User: The target is an MmcQ/YjbR family DNA-binding protein from Alphaproteobacteria.

Target sequence: MTPVEIETFAMALPDATKITLWRRQDVYKVRGKVFAICETDSLSFKATGIAYAVLVQDGPGRPAPGFVPGHWVNMPLSEVAPDDAADWIATSYRLAAAGLSKTARAELGIG

Starting minibinder: SEFRELDKLADKLFELVVNIIEEAQKRGQSGFIDDLVEDLLEAFKKGYKKYGEEKTYEIFKKIALKHAGKDPKRRRVVEEVIRRQ

Backbone model:
């Protein structure tokens, strides 16, 4: 996949915002919470503990740099299929938004 | 649980790092950020089991202020992020 295709998935989520940092790091947020980072050749996202184990221990994913105990995965874009990207980004979005108020979560359509 | 606390701490560090980089970019103050980020990641690796979430996060804030040093422009980057978070 390409960074433009990743942007399409991330920006389709409710109230998603984008900021581009130096070194071409596109950071996607919901209400101030980071849910994805796209670099030139990789996608970072937060996973469930089970998905992290599958992607990192048994698959091509690696821990996002510096966050070994956290469930942040860095996935090479060459290993990202569109259906997988949609699922991973949507799951990360829900995990990032889980700490928001009940009202904010209802506004975003996530419970 | 231990996993929930570690996950929260990792999220807080991730947001702190991203917010510091964002604020530094806004203010044109990039020259201290790589060393700051490296020390934060080292403190995370060393501290999360020893001190727990709350104390380790306070250590993160102290490290960020130390890296800003006496430079008022760098300190404003770090202090603004800490104030908002």
């Amino acid at each position: 996949m390409t960074p433009v295709e990743i942007e399409t998935f991330a920006m389709a989520l409710p109230d998603a915002t984008k900021i581009t940092l130096w070194r071409r790091q596109d950071v996607y947020k919901v209400r101030g919470k980071v849910f994805a980072i796209c670099e030139t050749d990789s996608l970072s996202f937060k996973a469930t503990g089970i998905a992290y184990a599958v992607l990192v221990q048994d698959g091509p994913g690696r821990p996002a740099p510096g966050f070994v105990p956290g469930h942040w995965v860095n996935m090479p874009l060459s290993e990202v299929a569109p259906d997988d990207a949609a699922d991973w980004i949507a799951t990360s979005y829900r995990l990032a938004a889980a700490g928001l108020s009940k009202t904010a979560r209802a506004e975003l359509g996530i419970g | 649980s231990e996993f929930r606390e570690l996950d929260k701490l990792a999220d807080k560090l991730f947001e702190l790092v991203v917010n510091i980089i964002e604020e530094a970019q806004k203010r044109g103050q990039s020259g201290f950020i790589d060393d700051l980020v490296e020390d934060l990641l080292e403190a995370f690796k060393k501290g999360y089991k020893k001190y727990g979430e709350e104390k380790t996060y306070e250590i993160f804030k102290k490290i960020a202020l130390k890296h800003a040093g006496k430079d008022p422009k760098r300190r404003r980057v770090v202090e603004e992020v800490i104030r908002r978070q």

Model: All structures and binding changes here are computed predictions, not measurements.

User: Binder E22, in helix 2, rests against target I19 and forms a salt bridge with target K29. Which way does E22D shift affinity?

Model: Neither way; predicted affinity is about the same. D22 keeps both contacts, so a shorter acid seems able to do the job. Elsewhere, binder D7 loses its salt bridge to target K46, and binder D11 and V18 lose packing against target K46 and V34, respectively. The starting design remains the reference.

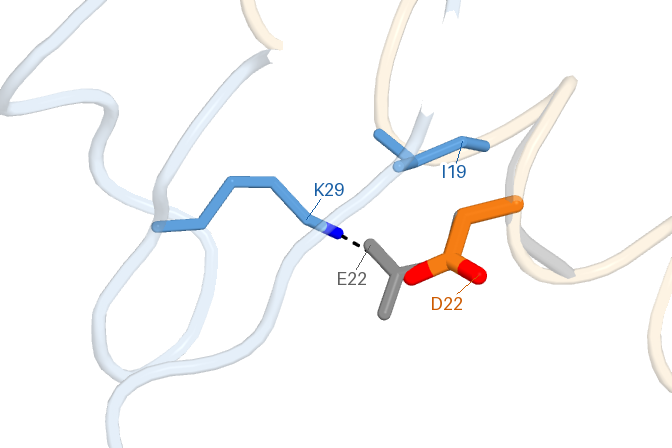
E22D beside target I19 and K29, with the old side chain gray, the new one orange and target residues blue. Each close-up shows one of several predicted models, with close polar atoms joined by dashes; the description keeps to bonds found in a majority of the models.

User: Binder N19 hydrogen-bonds to target K29, while binder F44 and Y48, in helix 3, lie against target P69. What do N19Q, F44I and Y48W do to the interaction?

Model: They are predicted to loosen it. The binder cannot be placed reliably, so its new contacts are unknown. A longer amide or a reshaped aromatic pair could spoil the fit, but the effects cannot be separated.

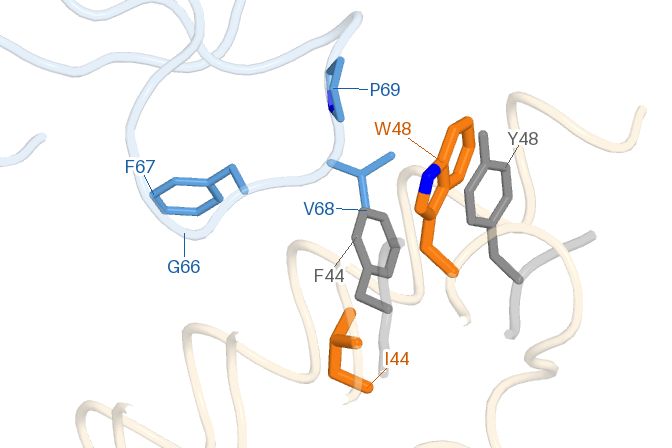
F44I and Y48W near target G66, F67, V68 and P69.

User: Binder D7, in helix 1, forms a salt bridge with target K46. Is D7R likely to make the binder stickier?

Model: No, it is predicted to be less sticky, and its position on the target is uncertain. Putting a positive charge opposite a lysine plausibly turns attraction into repulsion.

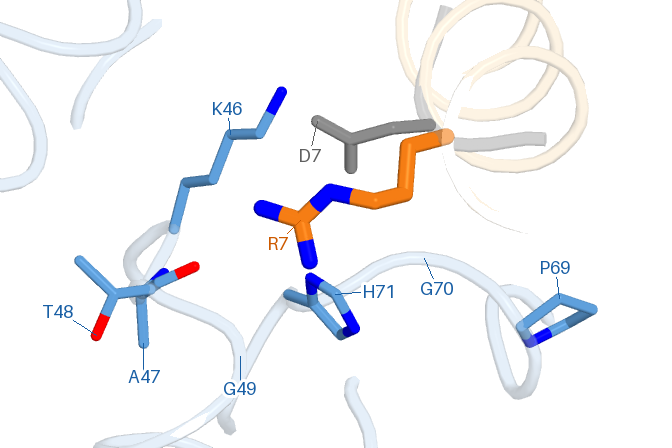
D7R overlaid on the reference pose, near target K46, P69 and H71.

User: Binder Y48 touches target P69. Does the Y48F variant lose affinity?

Model: No, predicted affinity is roughly preserved. F48 makes no lasting target contact, and binder D11 loses its packing against target K46. The tyrosine hydroxyl appears to matter little, and the reference stays.

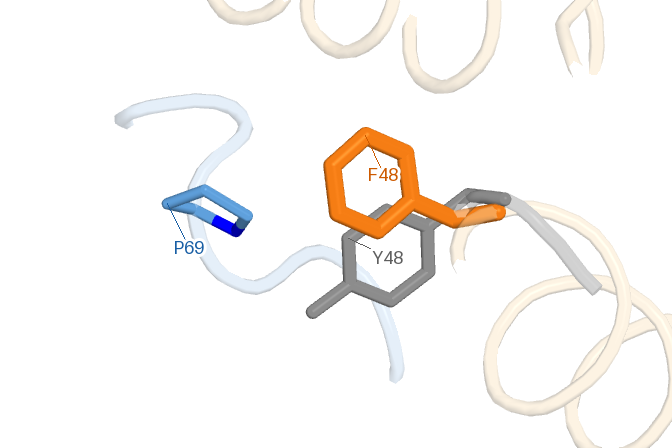
Y48F beside target P69.

User: Binder E2, in helix 1, has no stable target contact, D7 pairs with target K46, and binder A10, in a loop, grazes target F67 and G70. Verdict on E2L, D7R and A10P?

Model: Strongly beneficial in the prediction, and this becomes the reference. The binder shifts position. Its L2 meets target W22, its P10 lies against target F67, and its R7 contacts target I37 and P65, hydrogen-bonding to the P65 backbone. Binder F3 now settles against target L21, W22 and Q25. Meanwhile, binder L13 and F14 leave target F67, and binder D11 loses packing against target K46.

Leucine and proline offer nonpolar surfaces that probably suit the target's aromatic rings. D7R is unfavorable alone, so its effect may depend on the new pose. No single edit can take the credit.

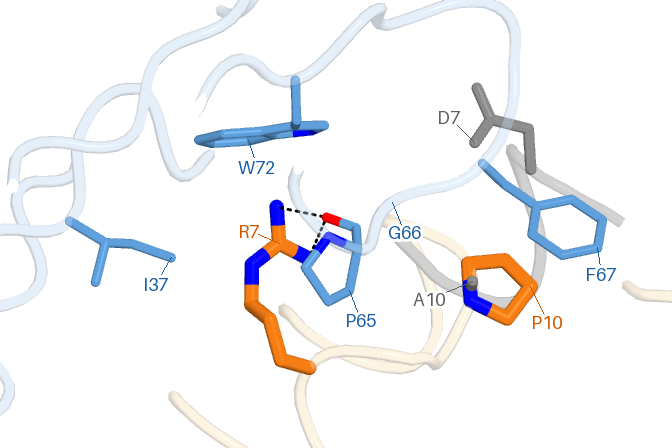
D7R and A10P in the new pose, with target I37, P65, F67 and W72.

User: Binder F3 now contacts target L21, W22, Q25 and I37, while binder L6 touches target W22 and binder P10 touches target F67. What happens to binding with F3H, L6W and P10F?

Model: Predicted binding gets much weaker. The pose moves, and H3 has no persistent contact. W6 and F10 reach target V68, with F10 also on target F67. Binder R7 trades packing against target P65 for V68, G70 and H71. Binder L2 leaves target W22, and binder Q25 loses its hydrogen bond to the target T20 backbone. A more polar ring at position 3 and bulkier side chains nearby may together draw helix 1 off its hydrophobic patch.

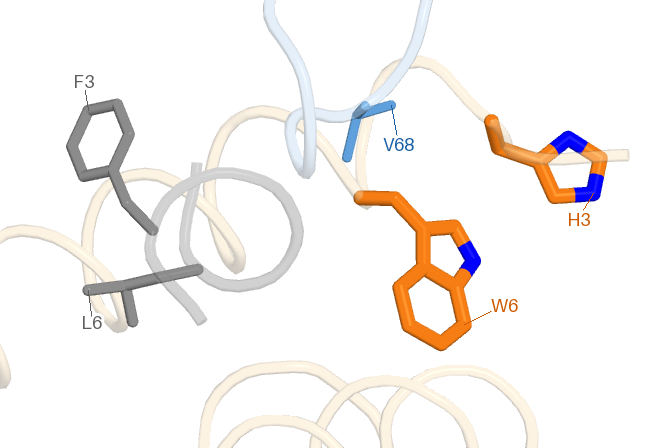
F3H and L6W in the variant's pose, with target V68.

User: Binder E22 still touches target I19 and pairs with target K29. Which way does E22D shift affinity on this reference?

Model: Upward; affinity is predicted to rise, and E22D joins the reference. D22 keeps both contacts, and binder N19 gains packing against target G32. The shorter acid may let helix 2 sit closer. The same edit is neutral on the starting design, so its value depends on the rest of the binder.

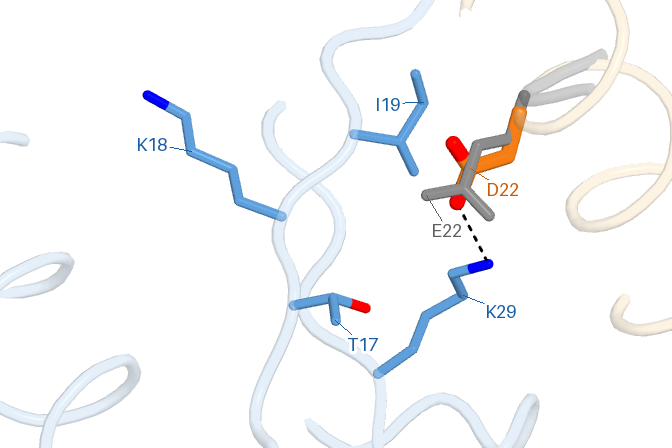
E22D among target T17, K18, I19 and K29.

User: Binder D11 pairs with target K46 and hydrogen-bonds to target H71 and W72. Binder N19 hydrogen-bonds to target K29 and the G32 backbone, and binder D22 contacts target I19 and K29. What do D11M, N19Y and D22F do to the interaction?

Model: They loosen it greatly in the prediction, leaving no trustworthy bound structure. Two acids facing lysines and a small amide all give way to larger, greasier groups. Lost polar pairing is a likely cause, though each edit's share is unknown.

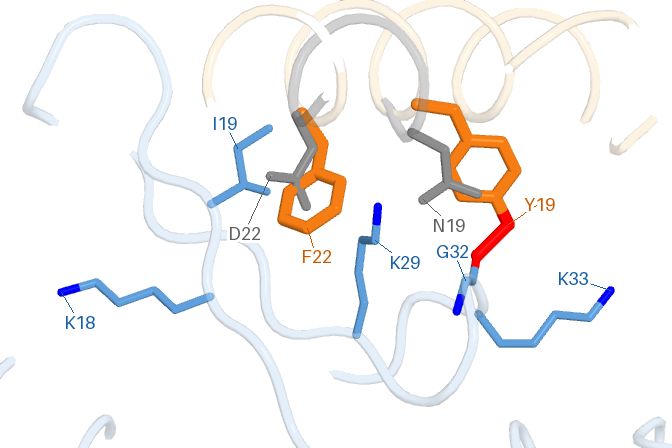
N19Y and D22F near target I19, K29, G32 and K33.

User: Binder F3 sits in the patch around target W22. Binder E15 pairs with target K33 and hydrogen-bonds to the target V34 backbone, while binder V18 only brushes target I19, L21, V27 and K29. Are F3S, E15Q and V18M likely to make the binder stickier?

Model: No, it is expected to be far less sticky, and no clear docking emerges. Losing the ring, neutralizing the acid and lengthening the side chain at position 18 could each contribute.

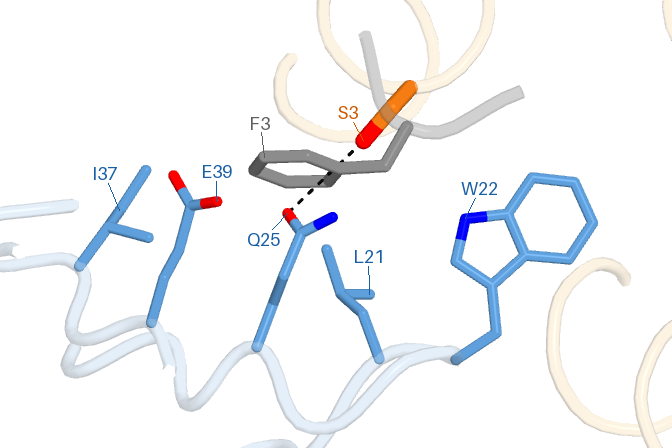
F3S facing target L21, W22, Q25 and I37.

User: Binder R7 contacts target I37, P65 and W72, binder E15 engages target K33 and V34, and binder D34, in helix 3, hydrogen-bonds to target W22. Does the variant with R7L, E15D and D34S lose affinity?

Model: No, modelled affinity holds about level, and the reference is unchanged. L7 lies along target P65, G66 and F67, with a backbone-to-backbone hydrogen bond to F67. D15 still touches target K33 and bonds to the V34 backbone, but loses the salt bridge. S34 has no regular partner, and binder V37 leaves target W22. In return, binder R4 forms a salt bridge with target E39, and binder V18 meets target V34. The gains plausibly offset the losses.

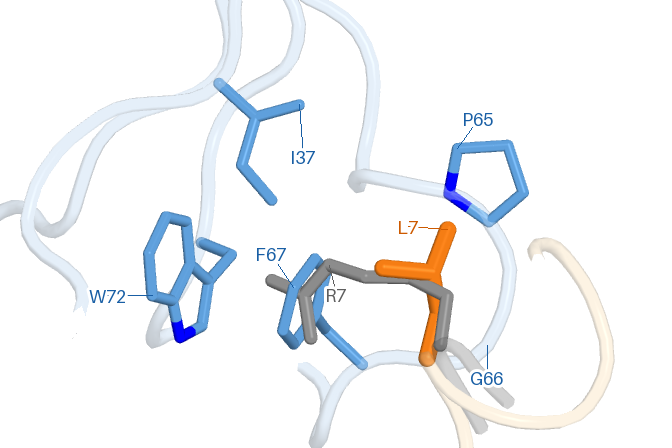
R7L with target I37, P65, G66, F67 and W72.

User: Binder P10 rests against target F67. Verdict on P10Y?

Model: Highly detrimental to predicted binding. Y10 only skims target V68, and binder D34 loses its hydrogen bond to target W22. Tyrosine may be unable to reproduce either proline's compact fit or its constraint on the loop.

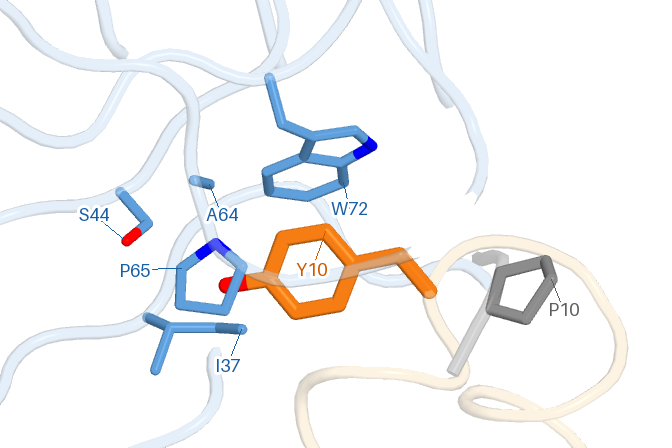
P10Y in the variant's pose, with target I37, S44, P65 and W72.

User: Binder F3 spans target L21, W22, Q25 and I37. What happens to binding with F3V alone?

Model: It is predicted to weaken sharply. V3 still touches target W22 and Q25 but misses L21 and I37. Being hydrophobic seems insufficient here without the reach of the phenyl ring.

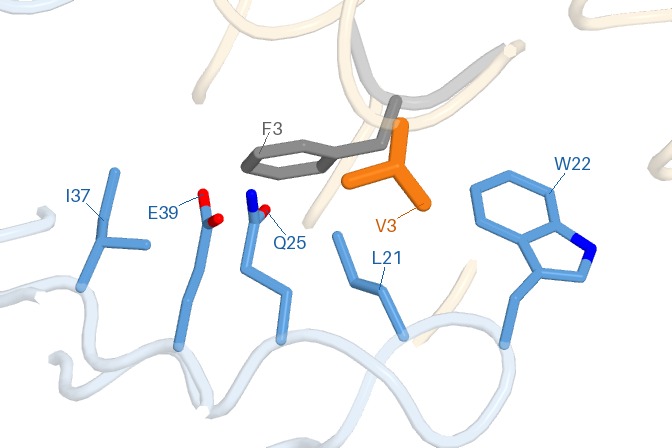
F3V beside target L21, W22, Q25 and I37.

User: Binder F14, in helix 2, covers target V34 and I37. In which direction does F14A move affinity?

Model: Steeply downward in the prediction, with no dependable placement of the binder. A methyl group probably leaves a gap over these nonpolar strand residues, suggesting that F14 is an anchor.

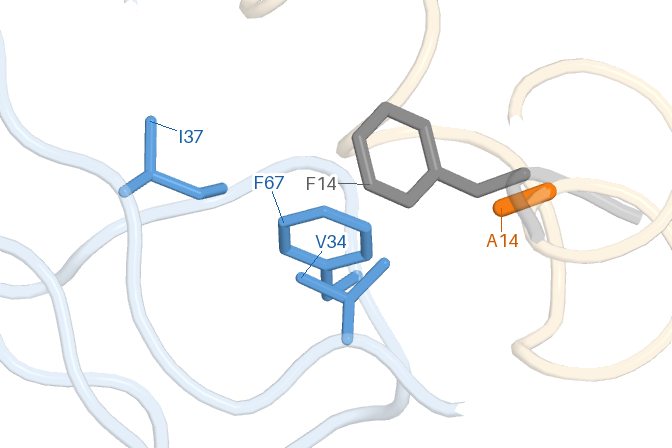
F14A with target V34, I37 and F67.

User: Back to binder P10 and its contact with target F67. What does P10V do to the interaction?

Model: It loosens the modelled interaction greatly. V10 still touches target F67, but binder I21 and D34 lose contacts with target W22, and binder Q25 comes away from target I19. Since both valine and tyrosine fare badly, proline's backbone constraint may matter more than the contact itself.

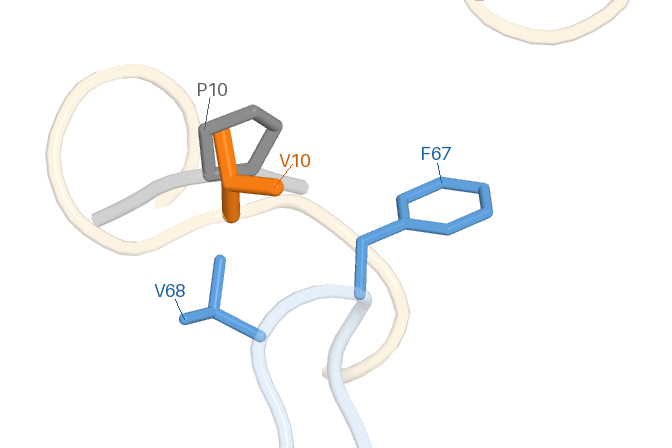
P10V next to target F67 and V68.

User: Binder F3 occupies the target W22 patch. Binder Q25 touches target I19 and hydrogen-bonds to the target T20 backbone, and binder Y48 now contacts target F67. Are F3I, Q25M and Y48I likely to make the binder stickier?

Model: No, it is predicted to be much less sticky. I3 retains only target Q25, M25 keeps target I19 without the hydrogen bond, and I48 has no consistent contact. Binder I21 leaves target L21, and binder D34 and V37 leave target W22. New contacts from binder R4 to target P65, and from binder R7 to target Q25 and G66, apparently cannot compensate. The result resembles F3V, though the other edits may share the blame.

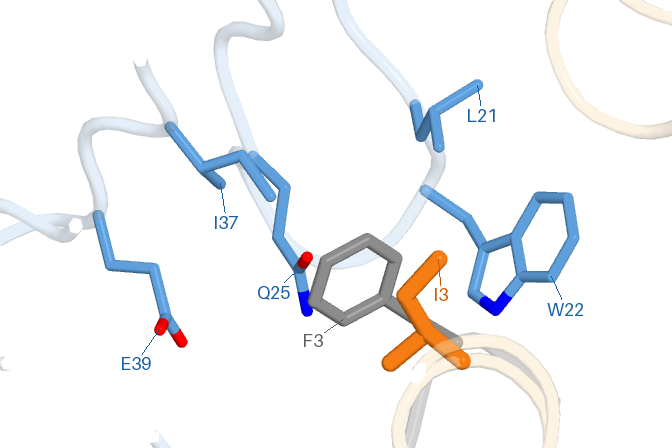
F3I near target L21, W22, Q25 and I37.

User: Binder F3 and R7 both touch target I37, with F3 also on target W22 and R7 bonded to the target P65 backbone. Binder N19 bonds to target K29 and G32. Does the variant with F3Y, R7F and N19S lose affinity?

Model: Yes, the predicted loss is large, and the complex is too uncertain for contacts to explain it. An added hydroxyl at position 3, a rigid ring at 7 or a shorter reach at 19 might each interfere.

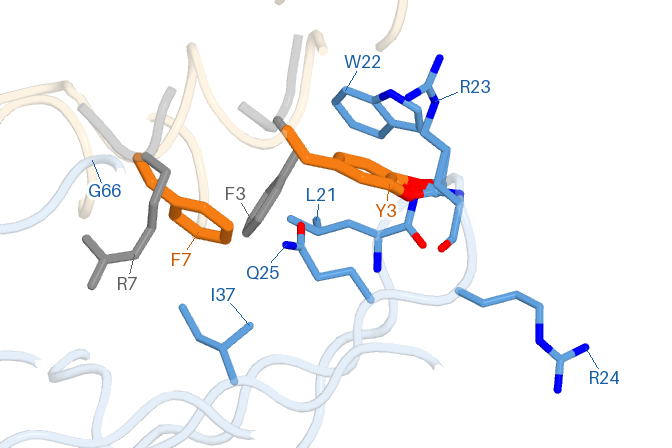
F3Y and R7F with target L21, W22, Q25, I37 and G66.

User: Binder F3 lies in the target W22 patch, binder P10 meets target F67, and binder N19 bonds to target K29 and G32. What happens to binding with F3R, P10W and N19H?

Model: Computed binding gets far weaker, and no convincing arrangement appears. The variant puts a charge on a largely nonpolar patch, removes the loop's proline and replaces an amide with a ring. The single edits at positions 3 and 10 make those likely contributors, but nothing isolates N19H.

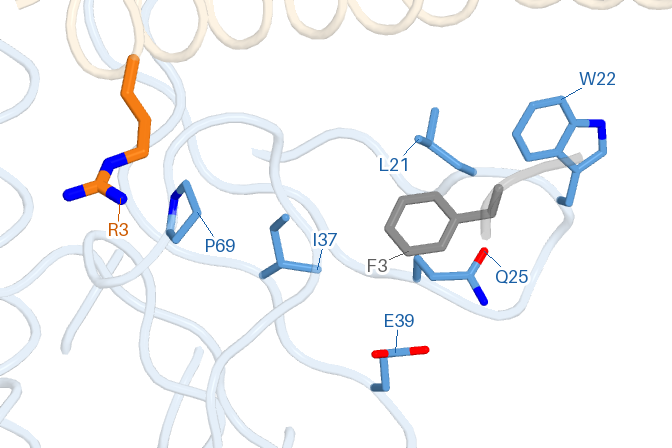
F3R overlaid on the reference pose, near target L21, W22, Q25 and I37.

User: Which design ranks best overall?

Model: The one carrying E2L, D7R, A10P and E22D. Its predicted binding is far better than the starting design's, and its interface is modelled with confidence.

Final sequence: SLFRELRKLPDKLFELVVNIIDEAQKRGQSGFIDDLVEDLLEAFKKGYKKYGEEKTYEIFKKIALKHAGKDPKRRRVVEEVIRRQ

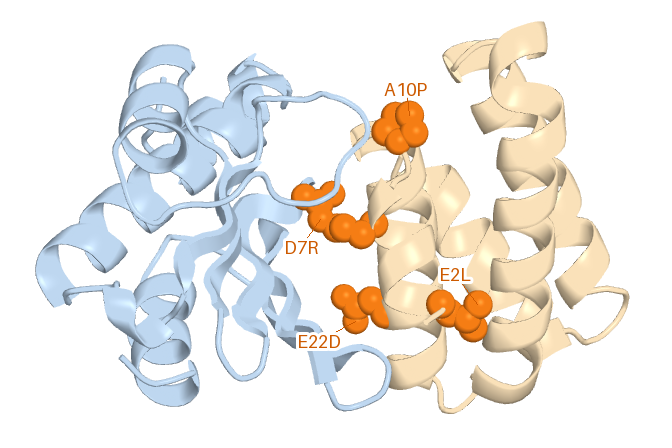
The final complex, with the target pale blue, the binder pale orange and side chains that differ from the start as orange spheres.

User: What does this target want from a binder?

Model: The predictions favor phenylalanine at binder position 3, against target L21, W22, Q25 and I37, and another at 14, over target V34 and I37. Between them, they favor proline at 10, beside target F67. Single edits support all three. Binder L2, L6, I21 and V37 add nonpolar cover around target W22.

Polar contacts flank this core. Aspartate is preferred at binder position 22, opposite target K29, in the final pose. Binder D11 pairs with target K46, and binder N19 bonds to target K29 and G32, though their importance rests on combined edits. Binder positions 7, 15 and 34 look more flexible, tolerating leucine, aspartate and serine together.

The predictions argue against shrinking either phenylalanine, replacing the proline, or exchanging the polar side chains at 11, 19 and 22 together for bulky, greasy ones.